The starting design is a 76-residue helical minibinder modelled against a PRC-barrel domain-containing protein from Bacillota.

Target sequence: MKANILLNVAVVSQKNGRRHGLVKSLVVVNHVVQYLVISTGGLFSKAQIFKPENIIDVNYKRLIIASEKDIIKIEGKKVKTYLEEAFPLMDYPVVDKNGEAFGHIVNATIEDGSFIISEYEISRSFFDDIDHGFAIIPAAELDYRDQVLHYQKEMFDLRFEKQGTGIANKLLGAK

Starting design: PSEETIEENRRVYLRGLSAALKMAMEFYMAQTDDEGELEKIFEELSKEVTEKALAYGVSEESIAAALAAVLAELQQ

Predicted structure:
């Protein structure tokens, strides 16, 4: 499944029938979605967190968990460790192997059940996105360190959604 | 490298540091409602973000703006 289908969906507890808010963030550790963050919205909203293993069902507008007790707390000492290992998936910055700006995450492909990420979709620039679509990068080719993702391969190794089928290519070829 | 490229790289690293800070604070906010404890944690993490961003060449003005934006987002 694509990661974006999990965002901005309402989280509902089957047991109490209550809506707990919208999924606002997917937290990734070692290329696995480990946590989902819920925002209730409003002036005094709190962050609430649950694990993907507690998801019973996902449809186009809602995500169902079995019980409100599936909303968990993470131990404070472990949160600092997660700063070194975890990142929020969407819009997260990527640099190349020289540390120069590469792009940012716009989506990911997630395995059902395990929530392992197999590939990321990276926006590189407005014009690249129009011409080639997003860069498709296998998870093994990105390394998280120093609070940024690092693309480890050469620029000529990049694969794109729309290899050679961009709007600019079509316009030039149609003349 | 051009000055424009150097500036863009600085913005990218500050964006990553800011996103990580916000995520960490959301995790702590899910654990406790103690505002005094959360303030201490935010101050400690902001100090770490500031030190890393300064070492990378980010201006103090940009760092202060990013920290204020994170705090504003957390309070919504």
């Amino acid at each position: 499944m694509k990661a974006n289908i999990l965002l901005n969906v309402a989280v509902v507890s089957q047991k109490n029938g209550r809506r707990h808010g919208l999924v606002k963030s997917l937290v990734v550790v070692n290329h696995v979605v480990q946590y989902l963050v819920i925002s209730t919205g409003g002036l005094f909203s709190k962050a609430q967190i649950f694990k993907p293993e507690n998801i019973i069902d996902v449809n186009y507008k809602r995500l169902i968990i079995a019980s409100e007790k599936d909303i968990i707390k993470i131990e404070g000492k472990k949160v600092k460790t997660y700063l070194e290992e975890a990142f929020p998936l969407m819009d997260y910055p990527v640099v190349d192997k020289n540390g120069e700006a590469f792009g940012h995450i716009v989506n990911a492909t997630i395995e059902d059940g395990s929530f392992i990420i197999s590939e990321y979709e990276i926006s590189r620039s407005f014009f690249d996105d129009i011409d080639h679509g997003f860069a498709i990068i296998p998870a093994a080719e990105l390394d998280y360190r120093d609070q940024v993702l690092h693309y480890q391969k050469e620029m000529f190794d990049l694969r794109f959604e729309k290899q050679g089928t961009g709007i600019a290519n079509k316009l030039l070829g149609a003349k | 490298p051009s000055e424009e490229t150097i500036e863009e790289n600085r913005r990218v690293y500050l964006r990553g540091l800011s996103a990580a800070l916000k995520m960490a604070m959301e995790f702590y906010m899910a654990q406790t409602d103690d505002e005094g404890e959360l303030e201490k944690i935010f101050e400690e993490l902001s100090k770490e973000v500031t030190e890393k961003a300064l070492a990378y060449g980010v201006s103090e003005e940009s760092i202060a703006a990013a920290l204020a934006a994170v705090l504003a987002e957390l309070q919504q």

The binder's first helix forms most of the interface. Its early turns lie against target Tyr92, Pro93 and Ala101. Further along, binder Met23 and Phe27 meet a largely hydrophobic surface, while binder Tyr28 and Gln31 hydrogen-bond to the target backbone around Gly76. All structures and binding changes described here are computed, with none measured in the laboratory. Each variant is compared with the parent sequence, the best design up to that point.

## Variant 1: position 29

For the methionine 29 to tryptophan variant, the predicted binding affinity declines. Binder Met29, on the first helix, only grazes target Ser45 and Ala47. The variant cannot be placed reliably on the target, so its contacts offer no explanation.

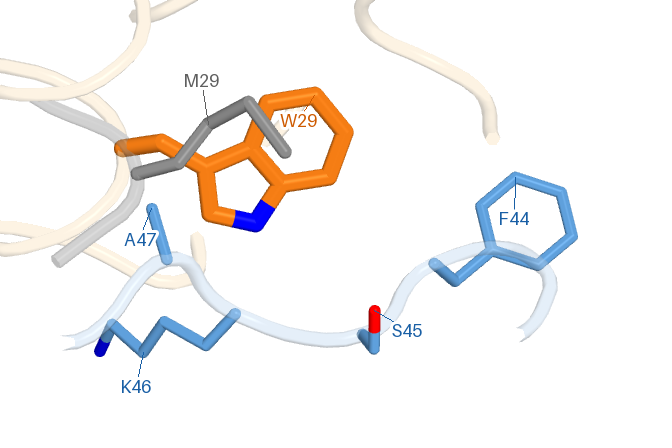
Methionine 29 to tryptophan, with the old side chain in gray, the new one in orange, and target Phe44, Ser45, Lys46 and Ala47 in blue. These views use one predicted model apiece and draw its polar contacts as dashes; the discussion ignores those that don't recur across predictions.

## Variant 2: position 15

Binding of the arginine 15 to lysine variant is predicted to be impaired. Binder Arg15 hydrogen-bonds to the backbone of target Asp91 and rests against target His104. Lysine keeps the charge but may miss arginine's reach and flat guanidinium group, although the variant's placement is too uncertain to confirm this.

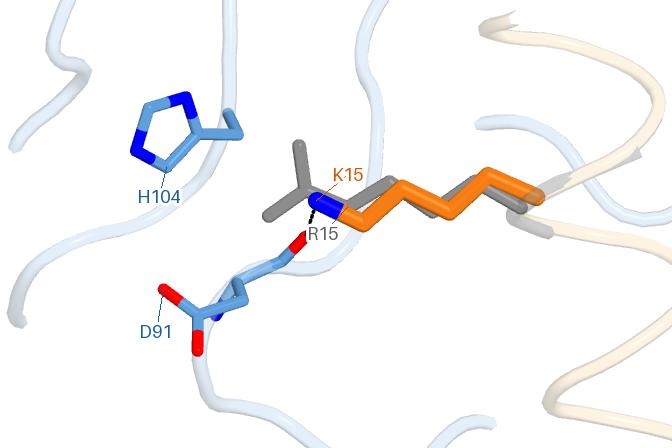
Arginine 15 to lysine, beside target Asp91 and His104.

## Variant 3: position 31

Our model suggests that glutamine 31 to leucine has little effect on recognition of the target. Glutamine hydrogen-bonds to the backbone of target Ile74, Glu75 and Gly76, whereas leucine simply lies against them. Binder Tyr28 loses its hold on target Gly76, but binder Glu26 gains contact with target Val37, so new packing may offset the lost bonds. The mutation is not kept.

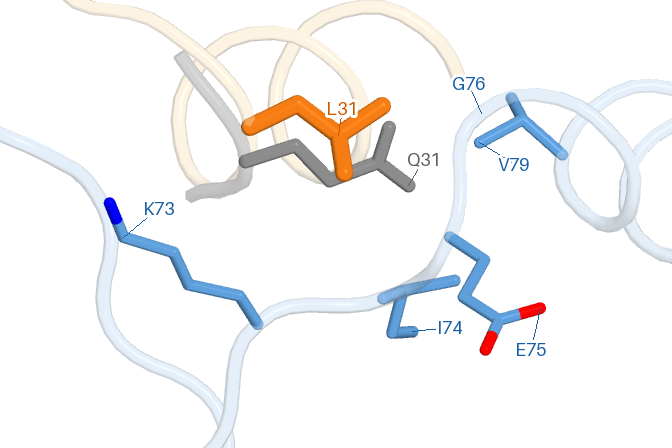
Glutamine 31 to leucine, beside target Ile74, Glu75 and Gly76.

## Variant 4: position 16

Relative to the parent sequence, glycine 16 to tyrosine makes the predicted interaction much weaker. The backbone of binder Gly16 hydrogen-bonds to target Tyr92, a close approach that probably leaves little room for a ring. No dependable bound arrangement emerges for the variant.

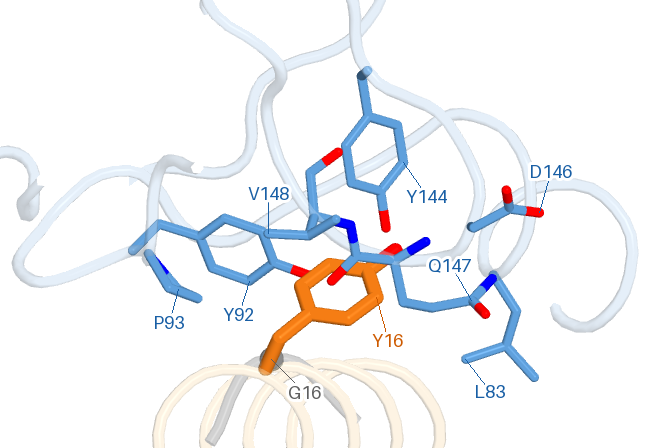
Glycine 16 to tyrosine, overlaid on the parent's pose among target Tyr92, Pro93, Gln147 and Val148.

## Variant 5: position 27

Modelled engagement of the target by the phenylalanine 27 to leucine variant intensifies greatly. Leucine retains the ring's contacts with target Val27, Ile49, Ile74 and Tyr82, but not those with Tyr35 and Val79. Binder Ala20 and Glu48 now reach target Gln147 and Leu83, respectively, although binder Tyr28 loses its hydrogen bond. The smaller hydrophobic side chain may let the binder settle more comfortably. This variant becomes the parent sequence.

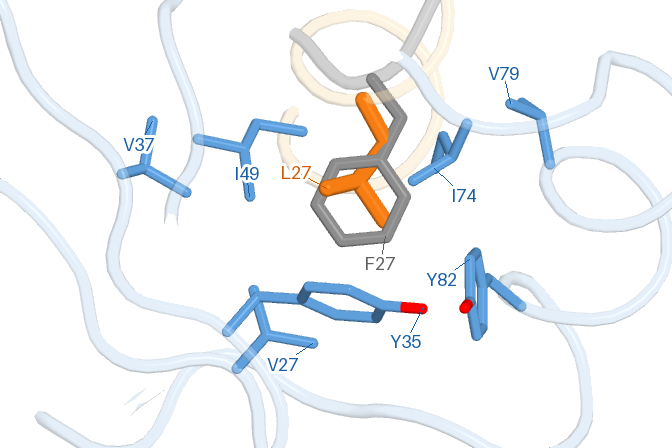
Phenylalanine 27 to leucine, among target Val27, Ile49, Ile74 and Tyr82.

## Variant 6: position 27

On this prediction, leucine 27 to isoleucine would make binding weaker. Isoleucine keeps contact with target Tyr82 but loses Val27, Ile49 and Ile74. Because the side chains are isomers, the likely cause is shape, with isoleucine branching closer to the backbone. Leucine is retained.

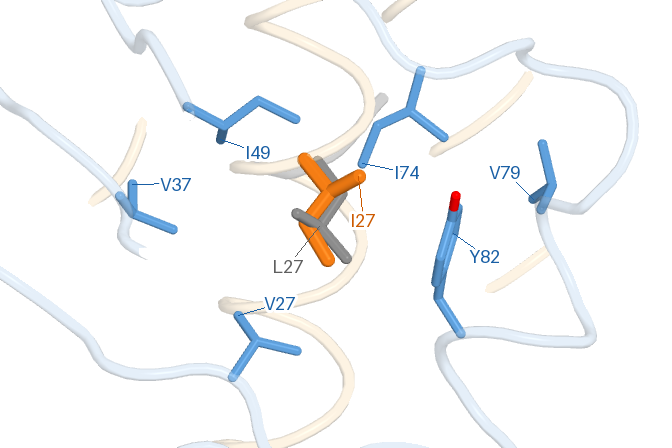
Leucine 27 to isoleucine, among target Val27, Ile49, Ile74 and Tyr82.

## Variant 7: position 24

For the alanine 24 to lysine variant, the computed affinity declines. Alanine, on the first helix, only brushes target Leu83. Lysine makes fuller contact there, but binder Leu27 parts from target Tyr82, among other rearrangements. Placing a charge beside this hydrophobic surface may cost more than the added packing returns.

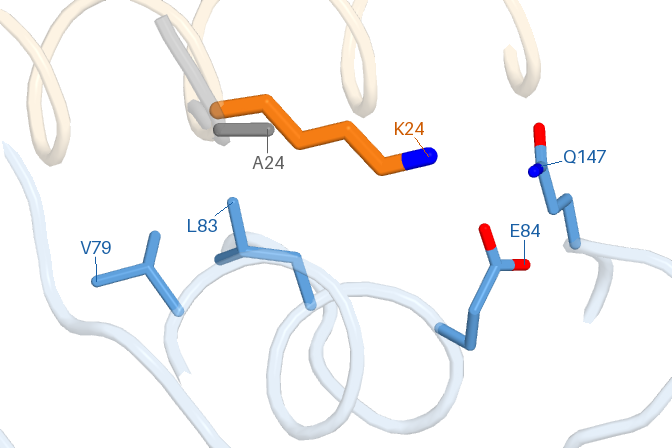
Alanine 24 to lysine, near target Val79, Leu83, Glu84 and Gln147.

## Variant 8: position 24

Binding of the alanine 24 to leucine variant is predicted to improve. Where alanine scarcely reaches the target helix, leucine sits against its Tyr82 and Leu83, apparently filling spare room with nonpolar bulk. Some contacts elsewhere lapse, but binder Tyr28 regains its hydrogen bond to target Gly76, and binder Met29 meets target Phe44. The parent sequence now carries both Leu24 and Leu27.

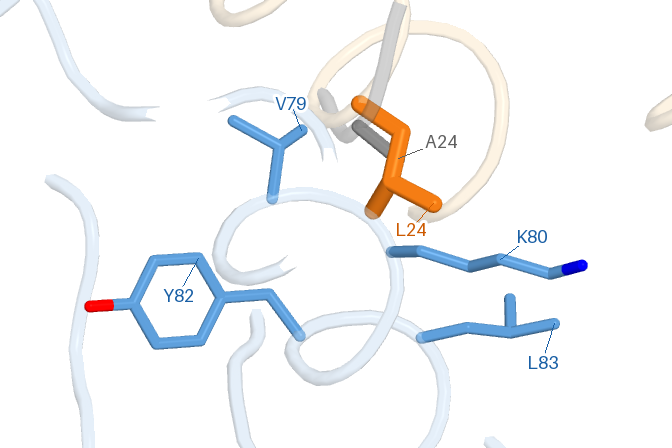
Alanine 24 to leucine, near target Val79, Lys80, Tyr82 and Leu83.

## Variant 9: position 20

Our model suggests that alanine 20 to phenylalanine severely hinders recognition of the target. Alanine lies in light contact with target Leu83, Tyr92, Tyr144 and Gln147, whereas the ring engages only Gln147. Binder contacts with target Phe44, Gly76 and Leu83 are lost elsewhere, suggesting that the added bulk displaces the binder.

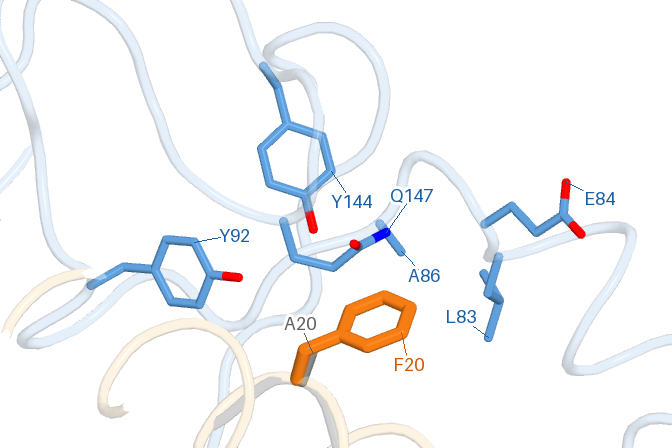
Alanine 20 to phenylalanine, among target Leu83, Tyr92, Tyr144 and Gln147.

## Variant 10: position 39

Relative to the parent sequence, glutamate 39 to aspartate leaves the predicted interaction about the same. This second-helix glutamate only skims target Phe44, and aspartate makes no lasting contact, as befits a peripheral position. Binder Tyr56 gains a hydrogen bond to the backbone of target Asp146 without evident benefit. The mutation is not carried forward.

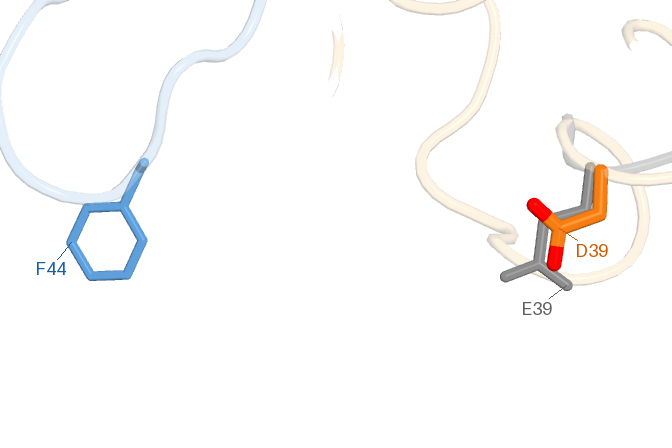
Glutamate 39 to aspartate, near target Phe44.

## Variant 11: position 28

Modelled engagement of the target by the tyrosine 28 to tryptophan variant wanes sharply. Tyrosine hydrogen-bonds to the backbone of target Gly76 and Lys80. Tryptophan lies against the same stretch of target helix but forms neither bond, suggesting that a larger aromatic surface cannot replace the hydroxyl.

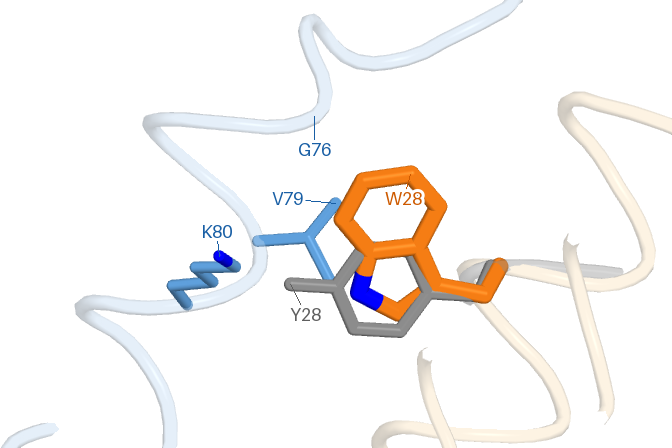
Tyrosine 28 to tryptophan, beside target Gly76, Val79 and Lys80.

## Variant 12: position 24

On this prediction, leucine 24 to histidine would make binding much weaker. Histidine still touches target Leu83 and hydrogen-bonds to its backbone, but gives up target Tyr82. Binder Tyr28 also releases target Gly76. Together with the lysine result, this points to a preference for nonpolar side chains here.

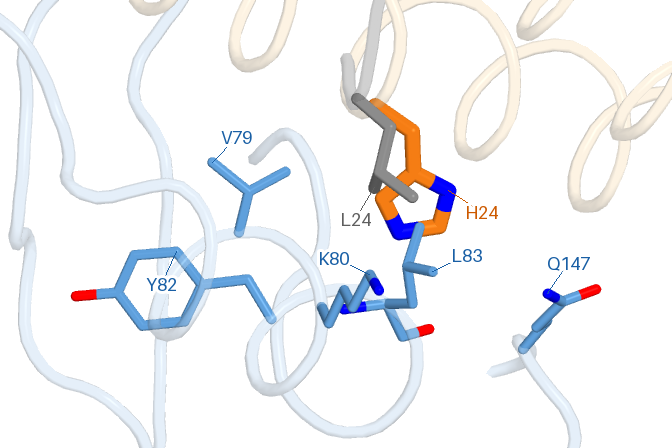
Leucine 24 to histidine, near target Val79, Tyr82 and Leu83.

## Variant 13: position 38

For the leucine 38 to glutamate variant, the predicted affinity declines steeply. Leucine, on the second helix, rests against Phe44 in a target loop. Glutamate instead forms a salt bridge with target Lys46, which appears to be poor compensation for the lost hydrophobic contact.

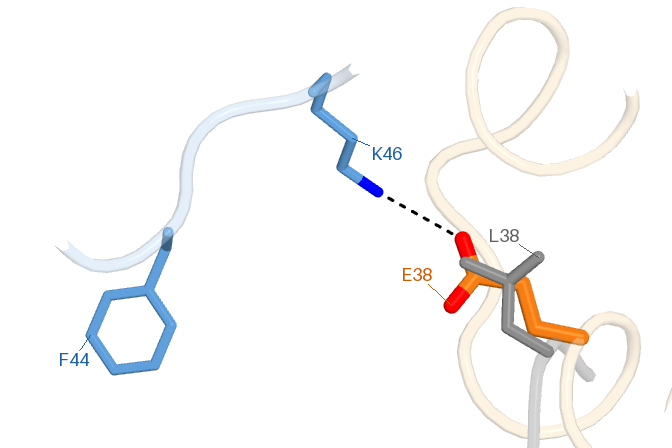
Leucine 38 to glutamate, beside target Phe44 and Lys46.

## Variant 14: position 16

Binding of the glycine 16 to alanine variant is expected to be greatly impaired. The backbone hydrogen bond to target Tyr92 survives, and the new methyl group touches target Tyr92 and Pro93. However, binder Asn9 and Val12 lose their packing against target Glu100 and Ala101, respectively. Even a methyl group seems enough to shift the helix.

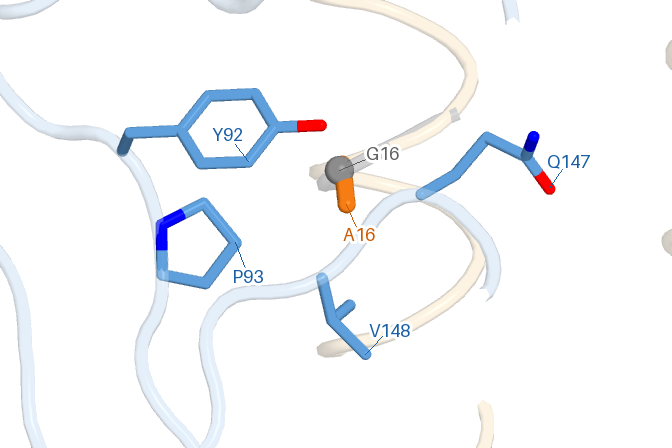
Glycine 16 to alanine, among target Tyr92, Pro93, Gln147 and Val148.

## Variant 15: position 16

Our model suggests that glycine 16 to tryptophan strongly hinders recognition of the target. Where glycine offers only backbone, tryptophan contacts target Tyr92, Pro93 and Gln147, with hydrogen bonds to Tyr92 and Gln147. Yet binder Asn9, Val12 and Leu17 all lose packing, again suggesting that a side chain here unseats its neighbors.

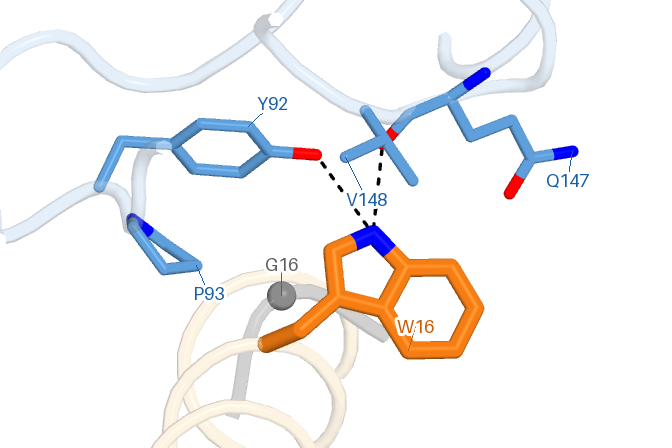
Glycine 16 to tryptophan, among target Tyr92, Pro93, Gln147 and Val148.

## Variant 16: position 27

Relative to the parent sequence, leucine 27 to valine makes the computed interaction far weaker. In this parent, leucine contacts target Ile49, Val79 and Tyr82, whereas valine meets only target Ile74. Valine branches near the backbone like isoleucine and is shorter, so it probably cannot span the hydrophobic patch.

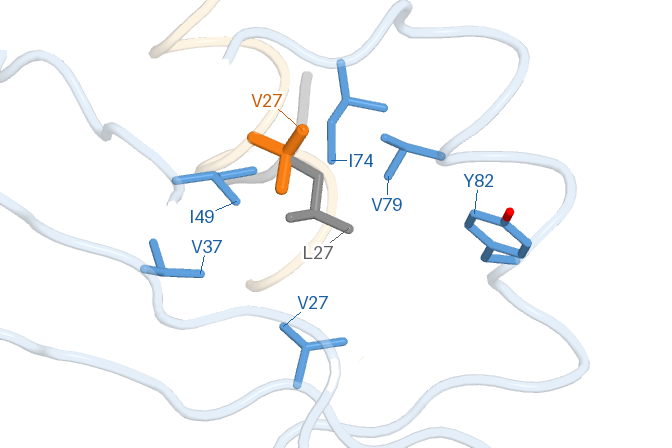
Leucine 27 to valine, among target Ile49, Ile74, Val79 and Tyr82.

## Final design

The best design is variant 8, which combines phenylalanine 27 to leucine with alanine 24 to leucine. It is predicted to bind far better than the starting design, and its interface is modelled with confidence.

Final sequence: PSEETIEENRRVYLRGLSAALKMLMELYMAQTDDEGELEKIFEELSKEVTEKALAYGVSEESIAAALAAVLAELQQ

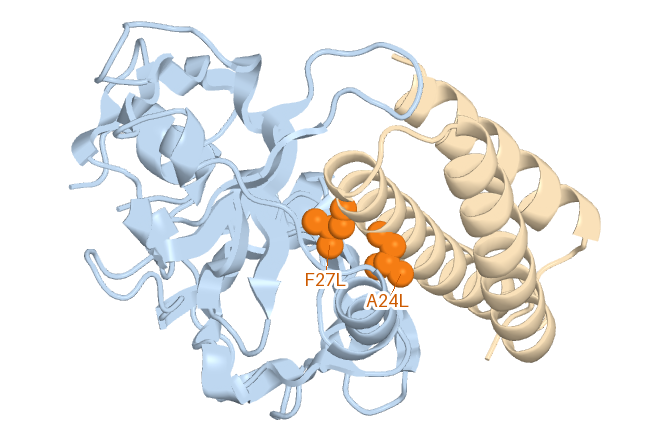
The final complex, with the target in pale blue, the binder in pale orange, and the side chains that differ from the start as orange spheres.

The predictions favor a binder whose first helix lies close to the target, with glycine at position 16 against target Tyr92 and a small residue such as alanine at position 20. They favor leucine at binder positions 24 and 27, facing the hydrophobic surface around target Ile49, Tyr82 and Leu83, and at position 38, against target Phe44. Binder Tyr28, which hydrogen-bonds to the target backbone, is worth keeping, and binder Arg15 and Met29 each outperform the one replacement tried. Binder Asn9, Val12 and Met23 also support the interface but are untested, while positions 31 and 39 tolerate leucine and aspartate, respectively.

The predictions disfavor a side chain at binder position 16, added aromatic bulk at 20, 28 or 29, charged or polar residues at 24 or 38, and phenylalanine or β-branched residues at 27. They favor a close fit along the whole helix over extra contacts at any single position.